Designing a minibinder against an HPt domain-containing protein

The target is an HPt domain-containing protein from Solirubrobacterales, and the sequence used may be just one domain of it.

Target sequence: MALSETPLAQLPDTVQTAIDKLRGEMGGDGPLRMMVGLWVDQLESLLEDLRLGARHGDGGQLAAAAHRLKGTCALLGAHDLRARAAAIELAGLDGLPRTVEEDVDRFAVEARAFARLLESLR

Starting 79-residue binder: PLEDFEELVKDSKSPKKKIKGYAILIKAAKRKGDIEEVEEVGELLEKVVEQNDIKNEKAKKTAEEALELVRKVREENNN

Modelled complex:
């Protein structure tokens, strides 16, 4: 089945545009589905790295995980998630604001919601 | 954008998924004419094949086809 026949309409316009572009660049639905699957499979590990980095005050761990999420969110056109990941990355590099655990928790909620929408593309 | 996908593939713990992902990247880089990327990802694929005993026939065929593309790109760049 073509990916356009699932709940793509529930995705932000920038994500739909990015997915259409990636489908062409990757050589079709199969390769796109592979990339989406890798993103979803790795999400919980990266979120745990963020959580532990924030909880333990480990700016390096926090920044590294956030950097990875920033890049992969950018790939999928998830601009709001990318912006939040970028802010968390900077927090890890420049100092940990008192809100860092809350910021990571909020990111995790939104990233998991995005992953649920992507499940129809695997 | 393909650099971000490359990072996803690097982090996979499955040699079979790595082979499939790197093959996709090599083909995409070749379509874009990005010779440096073809070489870079080709080396990554070679390492996966060298470091693992790949028993899956589809994975073996995928790796061989992708590495043949890399060899052709290398030959074209020697002119």
């Amino acid at each position: 089945m073509a990916l356009s026949e699932t709940p793509l309409a529930q995705l932000p316009d920038t994500v739909q545009t990015a997915i259409d572009k990636l489908r062409g660049e990757m050589g079709g639905d199969g390769p796109l589905r592979m990339m989406v699957g890798l993103w979803v499979d790795q999400l919980e590990s990266l979120l745990e790295d963020l959580r532990l980095g924030a909880r333990h005050g480990d700016g390096g761990q926090l920044a590294a995980a956030a950097h990875r999420l920033k890049g992969t969110c950018a790939l999928l056109g998830a601009h709001d998630l990318r912006a939040r990941a970028a802010a968390i990355e900077l927090a890890g590099l420049d100092g940990l604001p008192r809100t860092v655990e809350e910021d990571v928790d909020r990111f995790a909620v939104e990233a998991r919601a995005f992953a649920r929408l992507l499940e129809s593309l695997r | 954008p393909l650099e971000d996908f490359e990072e996803l593939v690097k982090d996979s713990k499955s040699p079979k998924k790595k082979i499939k992902g790197y093959a996709i990247l090599i083909k995409a880089a070749k379509r874009k004419g990005d010779i440096e990327e073809v070489e870079e990802v080709g080396e990554l694929l070679e390492k996966v094949v060298e470091q693992n005993d790949i028993k899956n026939e589809k994975a073996k065929k995928t790796a061989e086809e992708a590495l043949e593309l890399v060899r052709k790109v290398r030959e074209e760049n020697n002119n």

Every structure and effect on binding described here is a computer prediction, not a measurement.

The starting binder meets a helical surface of the target with its first two helices. On helix 1, D4 rests against target L75, F5 against target M26, M35 and L38, L8 against target L38 and T72, and V9 against target L38. Binder L8 also makes a backbone hydrogen bond to target Q42, and D11 forms a salt bridge with target R68. On helix 2, K17, K20 and I24 gather around target M34, K17 pairs with target D41, and R31 hydrogen-bonds to the backbone of target E25.

Each round makes substitutions in the template, meaning the best design so far, and is compared with it.

Round 1. The predicted effect of K61R is that binding gets neither stronger nor weaker. On binder helix 4, neither lysine nor arginine makes lasting contact with the target, and the charge is preserved. The template keeps K61.

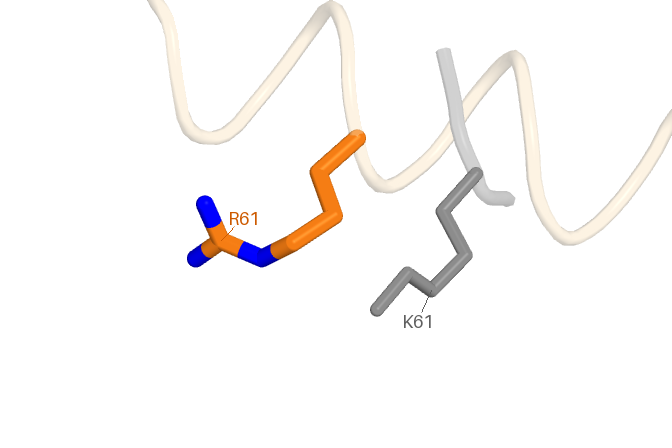
Close-up of K61R, with the old side chain gray and the new one orange; target residues, blue in these close-ups, are too distant to be drawn here. The close-ups each come from a single predicted structure, whose polar contacts are dashed; the text follows the consensus of the predictions, so the two can differ.

Round 2. In this model, A28E/R31K on helix 2 appears to leave the binder worse at binding the target. K31 loses the arginine's hydrogen bond to the backbone of target E25, while E28 brushes target E25, M26 and G27. The lost bond or the meeting of two acidic side chains could be responsible. Neither substitution is kept.

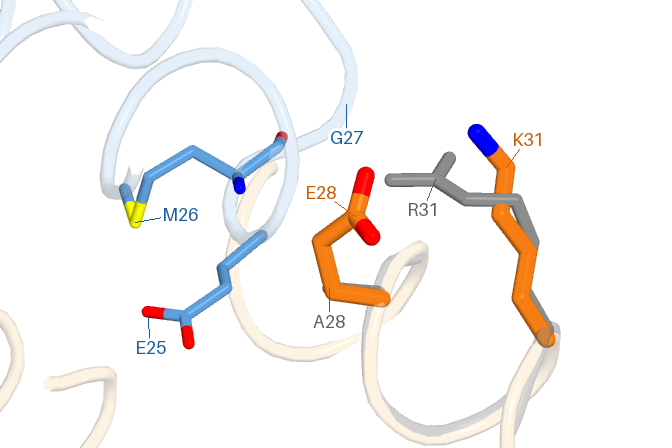
A28E/R31K near target E25, M26 and G27, with the old binder laid onto the new pose.

Round 3. With the template as the baseline, D4F/L8I keeps predicted affinity about level. Binder position 4 shifts from target L75 to G71. I8 retains target L38 and the hydrogen bond to Q42, but trades T72 for contact with W39 and Q42. Hydrophobic packing seems rearranged without net gain, and the template stands.

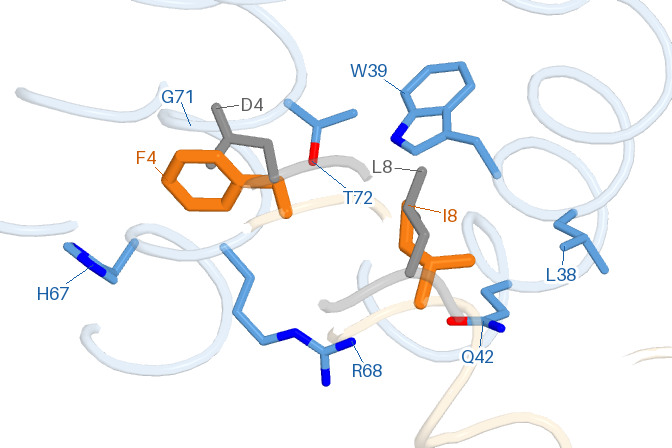
D4F/L8I with target L38, W39, Q42, R68, G71 and T72.

Round 4. The predicted effect of L2F/I24L is weaker binding. Binder L2 only grazes target M26, whereas F2 lies against E25 and M26. L24 meets target P31 and M34, just as isoleucine does. These contacts do not explain the decline, and both substitutions are dropped.

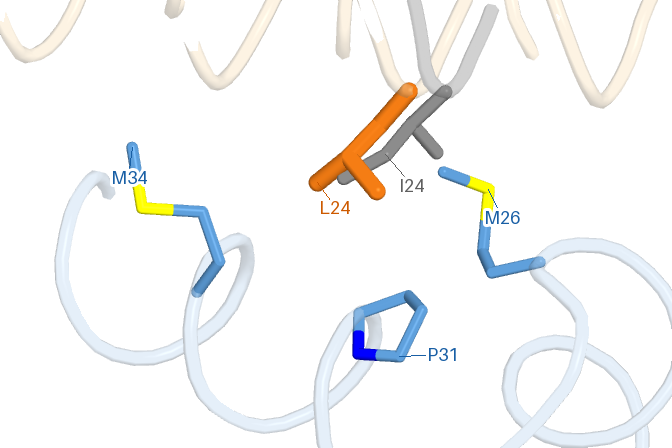
I24L with target M26, P31 and M34.

Round 5. K20Y/T62V appears, in the model, to make the binder worse at binding, and no reliable pose emerges. Binder K20 lies against target M34, while T62 on helix 4 is outside the interface. A rigid ring may fit beside the methionine less well than a flexible lysine, though T62V could also disturb the binder's fold. The template is unchanged.

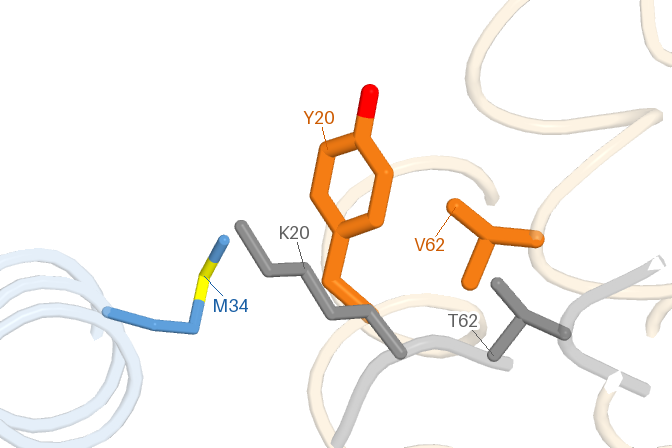
K20Y/T62V, with target M34 drawn.

Round 6. Against the template, D4V raises predicted affinity. The binder's aspartate touches target L75, and valine reaches both L75 and T72. A compact hydrophobic side chain probably suits this patch because it packs there without holding a charge against leucine. D4V enters the template.

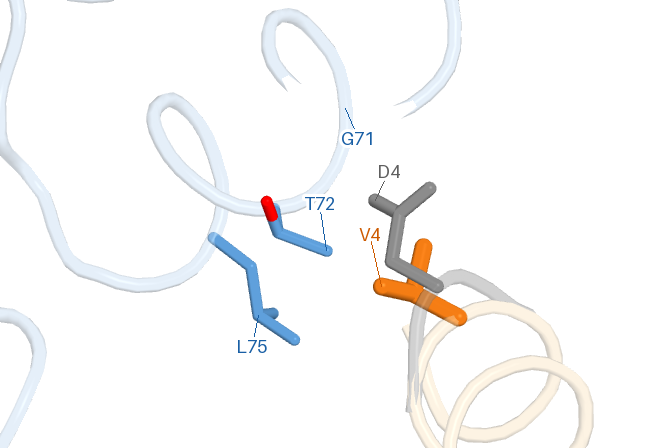
D4V with target G71, T72 and L75.

Round 7. D11N is expected to make binding neither stronger nor weaker. The binder's salt bridge with target R68 gives way to simple contact, and helix 2 loses contacts with target M34 and the M26 backbone. The salt bridge seems dispensable, perhaps because water competes for both charges. The template keeps D11.

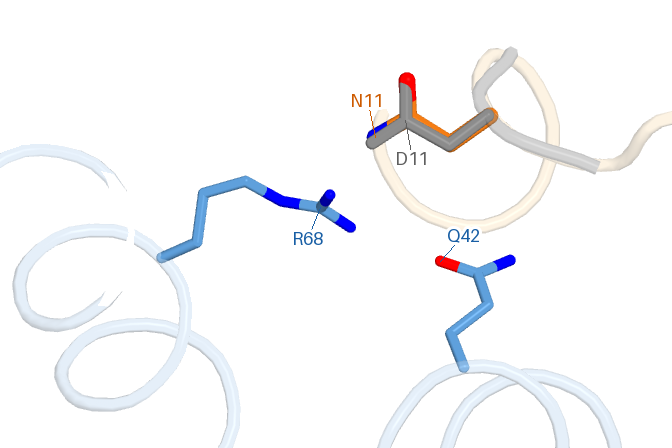
D11N with target Q42 and R68.

Round 8. In this model, E7L/L8R leaves the binder far worse at binding, with no dependable pose. Binder E7 only skims target R68, but the template's L8 nestles among target M35, L38, W39 and T72. Putting a charge into that largely hydrophobic site is the likelier problem, although E7L is not tested separately. Both are discarded.

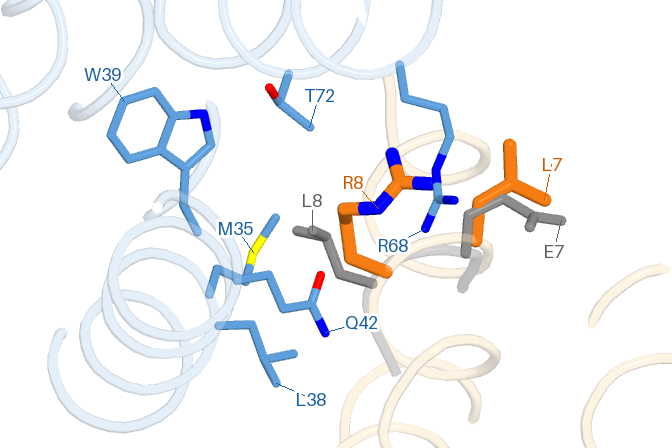
E7L/L8R with target M35, L38, W39, Q42, R68 and T72.

Round 9. Relative to the template, L8E/K20N sharply lowers predicted affinity, and the model cannot place the binder with confidence. Glutamate replaces the same well-packed leucine, and asparagine shortens the side chain that covers target M34. Together with rounds 3 and 8, this suggests that position 8 tolerates another hydrophobic residue but neither charge, though each of those rounds includes a second substitution. The template stands.

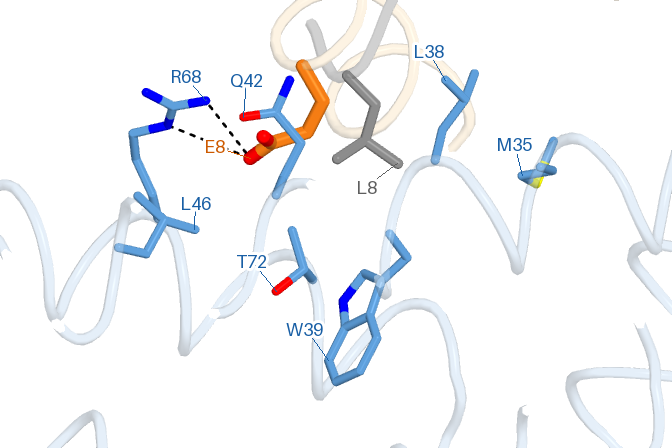
L8E with target M35, L38, W39, Q42, R68 and T72.

Round 10. The computed effect of K17L/A28S is much weaker binding, with the pose left uncertain. Binder K17 lays its carbon chain against target M34 and L38 while its charged tip pairs with D41. Leucine cannot form that salt bridge, which is a plausible cause. A28 scarcely reaches target E25, but its replacement may contribute. Neither is carried forward.

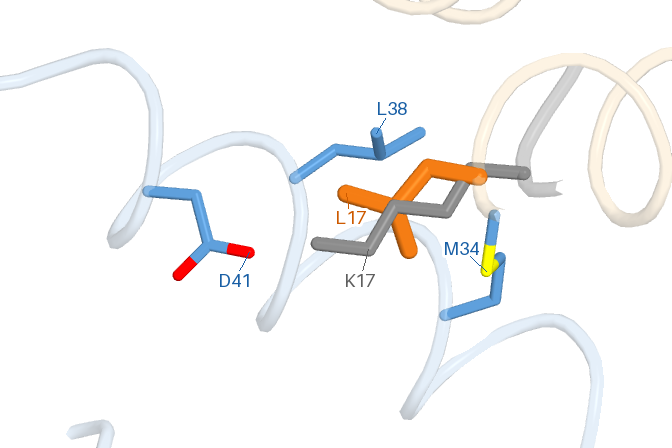
K17L with target M34, L38 and D41.

Round 11. In the model, F5L/D11N appears to make the binder better at binding. Binder F5 contacts target L22, M26, M35 and L75, whereas L5 sits among M26, M34 and M35. N11 gives up the salt bridge to target R68. Since D11N alone is neutral on this same template, F5L probably supplies the gain, perhaps because leucine fits more easily among the methionines than a rigid ring. Both join the template.

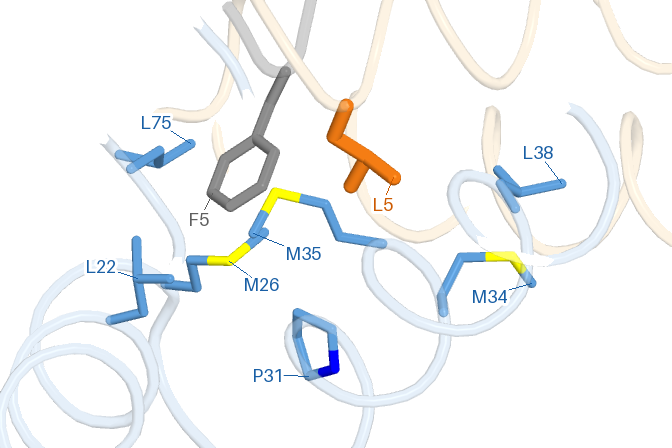
F5L with target L22, M26, M34, M35, L38 and L75.

Round 12. R31E keeps predicted affinity near the template's baseline. In this template, binder R31 only brushes target M26, and glutamate makes no persistent contact. That even a charge reversal is tolerated suggests the position contributes little here, and cautions against blaming round 2 on the lost hydrogen bond. R31 stays.

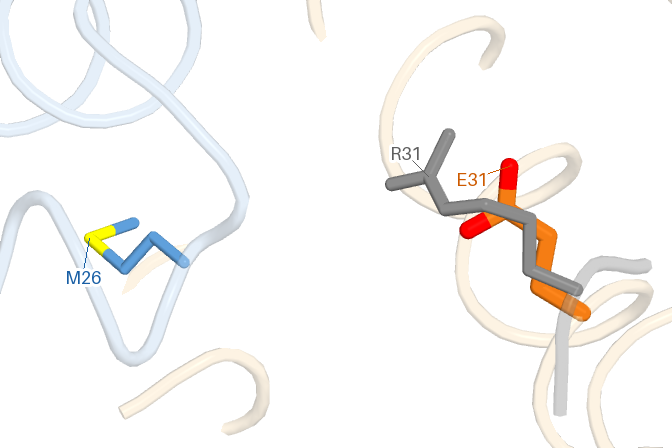
R31E with target M26.

Round 13. E7Q/K47E is predicted to strengthen binding. Binder position 7 loses its faint contact with target R68, and position 47 on helix 3 is away from the target before and after. Helix 1 adjusts, with V4 gaining target T72 and L5 gaining L22 and L75, while P1 and V4 give up other contacts. The benefit may be indirect and cannot be assigned to either substitution. Both are carried forward.

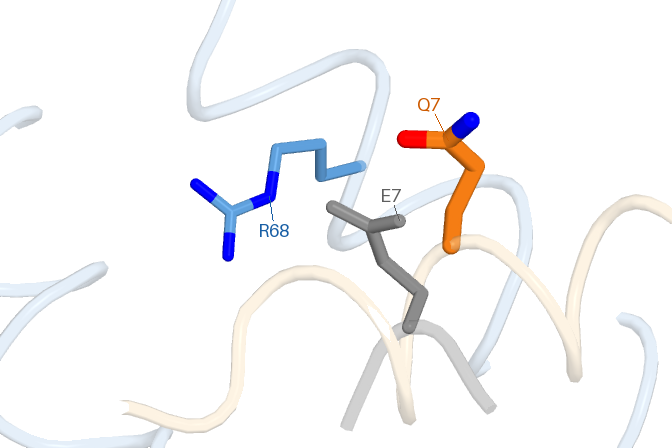
E7Q with target R68.

Round 14. In this model, S12A appears to leave the binder better at binding. In the loop after binder helix 1, serine and alanine alike only graze target L38 and Q42, and N11 and K17 lose contact with target R68 and L38, respectively. The contacts do not explain the gain, though removing a hydroxyl beside a leucine could help. The template takes A12.

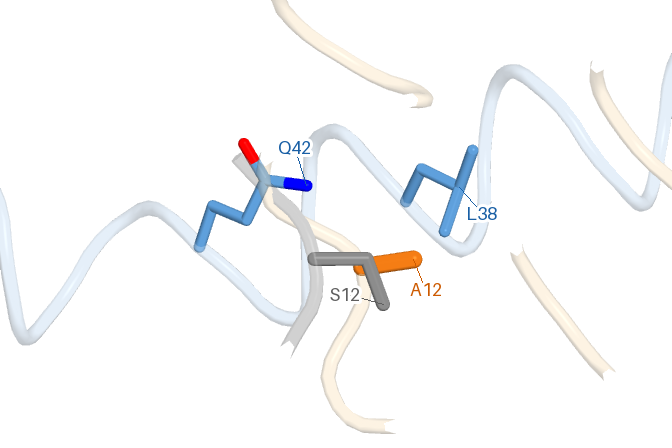
S12A with target L38 and Q42.

Round 15. With the template as the baseline, A29G leaves predicted affinity about the same. Neither residue at this helix 2 position engages the target, and the small shifts in helix 1 contacts seem to balance. A29 is retained.

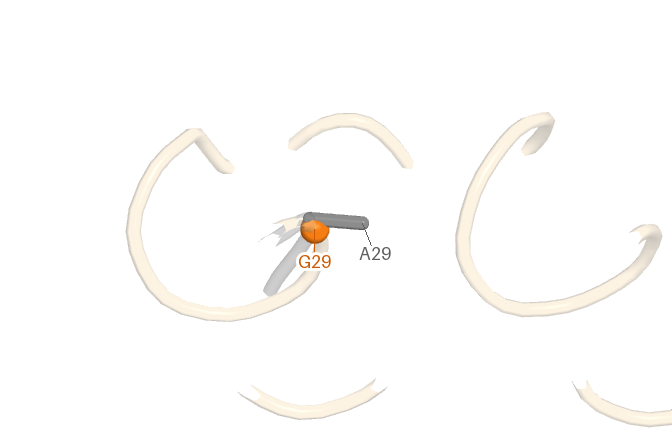
A29G, with no target residue close enough to be drawn.

Round 16. The expected effect of A12F/G21Y is far weaker binding, and no trustworthy pose remains. Binder A12 sits just off target L38 and Q42, and G21 on helix 2 just off target M34 and M35. Both sites may lack room for an aromatic ring, though a clash at either could be enough. The template keeps its small residues.

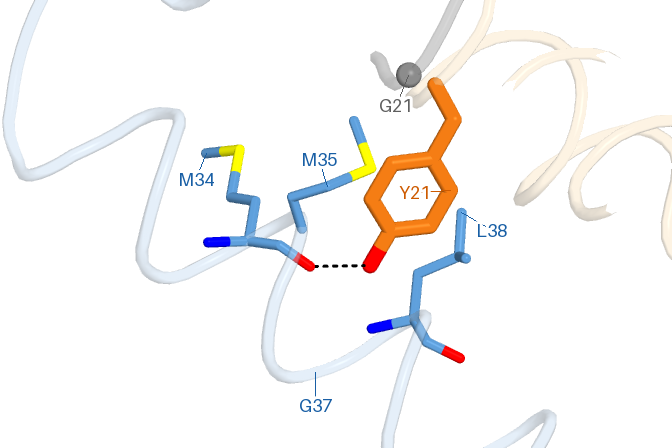
G21Y with target M34, M35, G37 and L38.

Round 17. P1S appears, in the model, to leave the binder no better or worse at binding. Proline and serine both make only glancing contact with target L75, so the binder's first residue probably matters little. P1 stays.

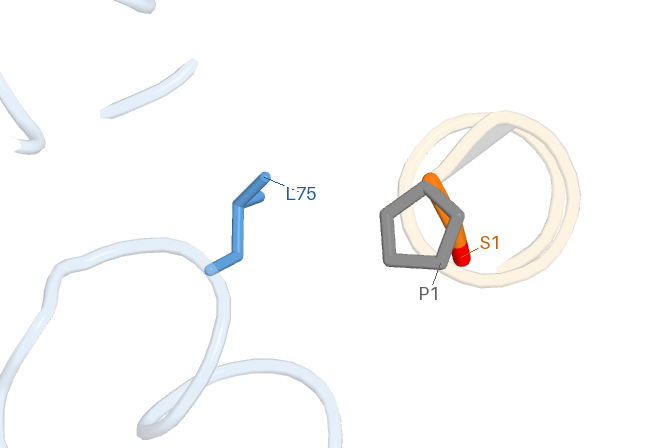
P1S with target L75.

The best design is the template from round 14, carrying D4V/F5L/E7Q/D11N/S12A/K47E. It is predicted to bind far better than the starting design, and its modelled interface is confident.

Final sequence: PLEVLEQLVKNAKSPKKKIKGYAILIKAAKRKGDIEEVEEVGELLEEVVEQNDIKNEKAKKTAEEALELVRKVREENNN

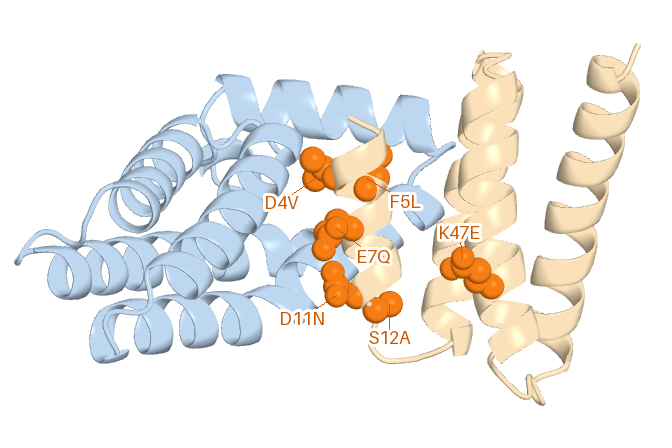
The final complex, with the target pale blue, the binder pale orange and the side chains that differ from the start shown as orange spheres.

Against this target, the predictions favor medium-sized aliphatic side chains on binder helix 1. V4 covers target G71, T72 and L75, L5 fits among target L22, M26, M35 and L75, and V9 meets target M35. L8 packs with target L38, W39 and T72 and makes a backbone hydrogen bond to Q42. On binder helix 2, I24 and L25 extend the hydrophobic surface over target M26 and M35, while K17 and K20 flank target M34 and K17 pairs with target D41.

At the rim, neutral polar residues suffice at binder positions 7 and 11 near target R68, and alanine is favored over serine at 12. Binder positions 1, 29, 31 and 61 tolerate the single substitutions tried. The predictions argue against a charge at position 8, aromatic bulk at 12 and 21, and replacing the lysines at 17 and 20, although all these warnings come from paired substitutions.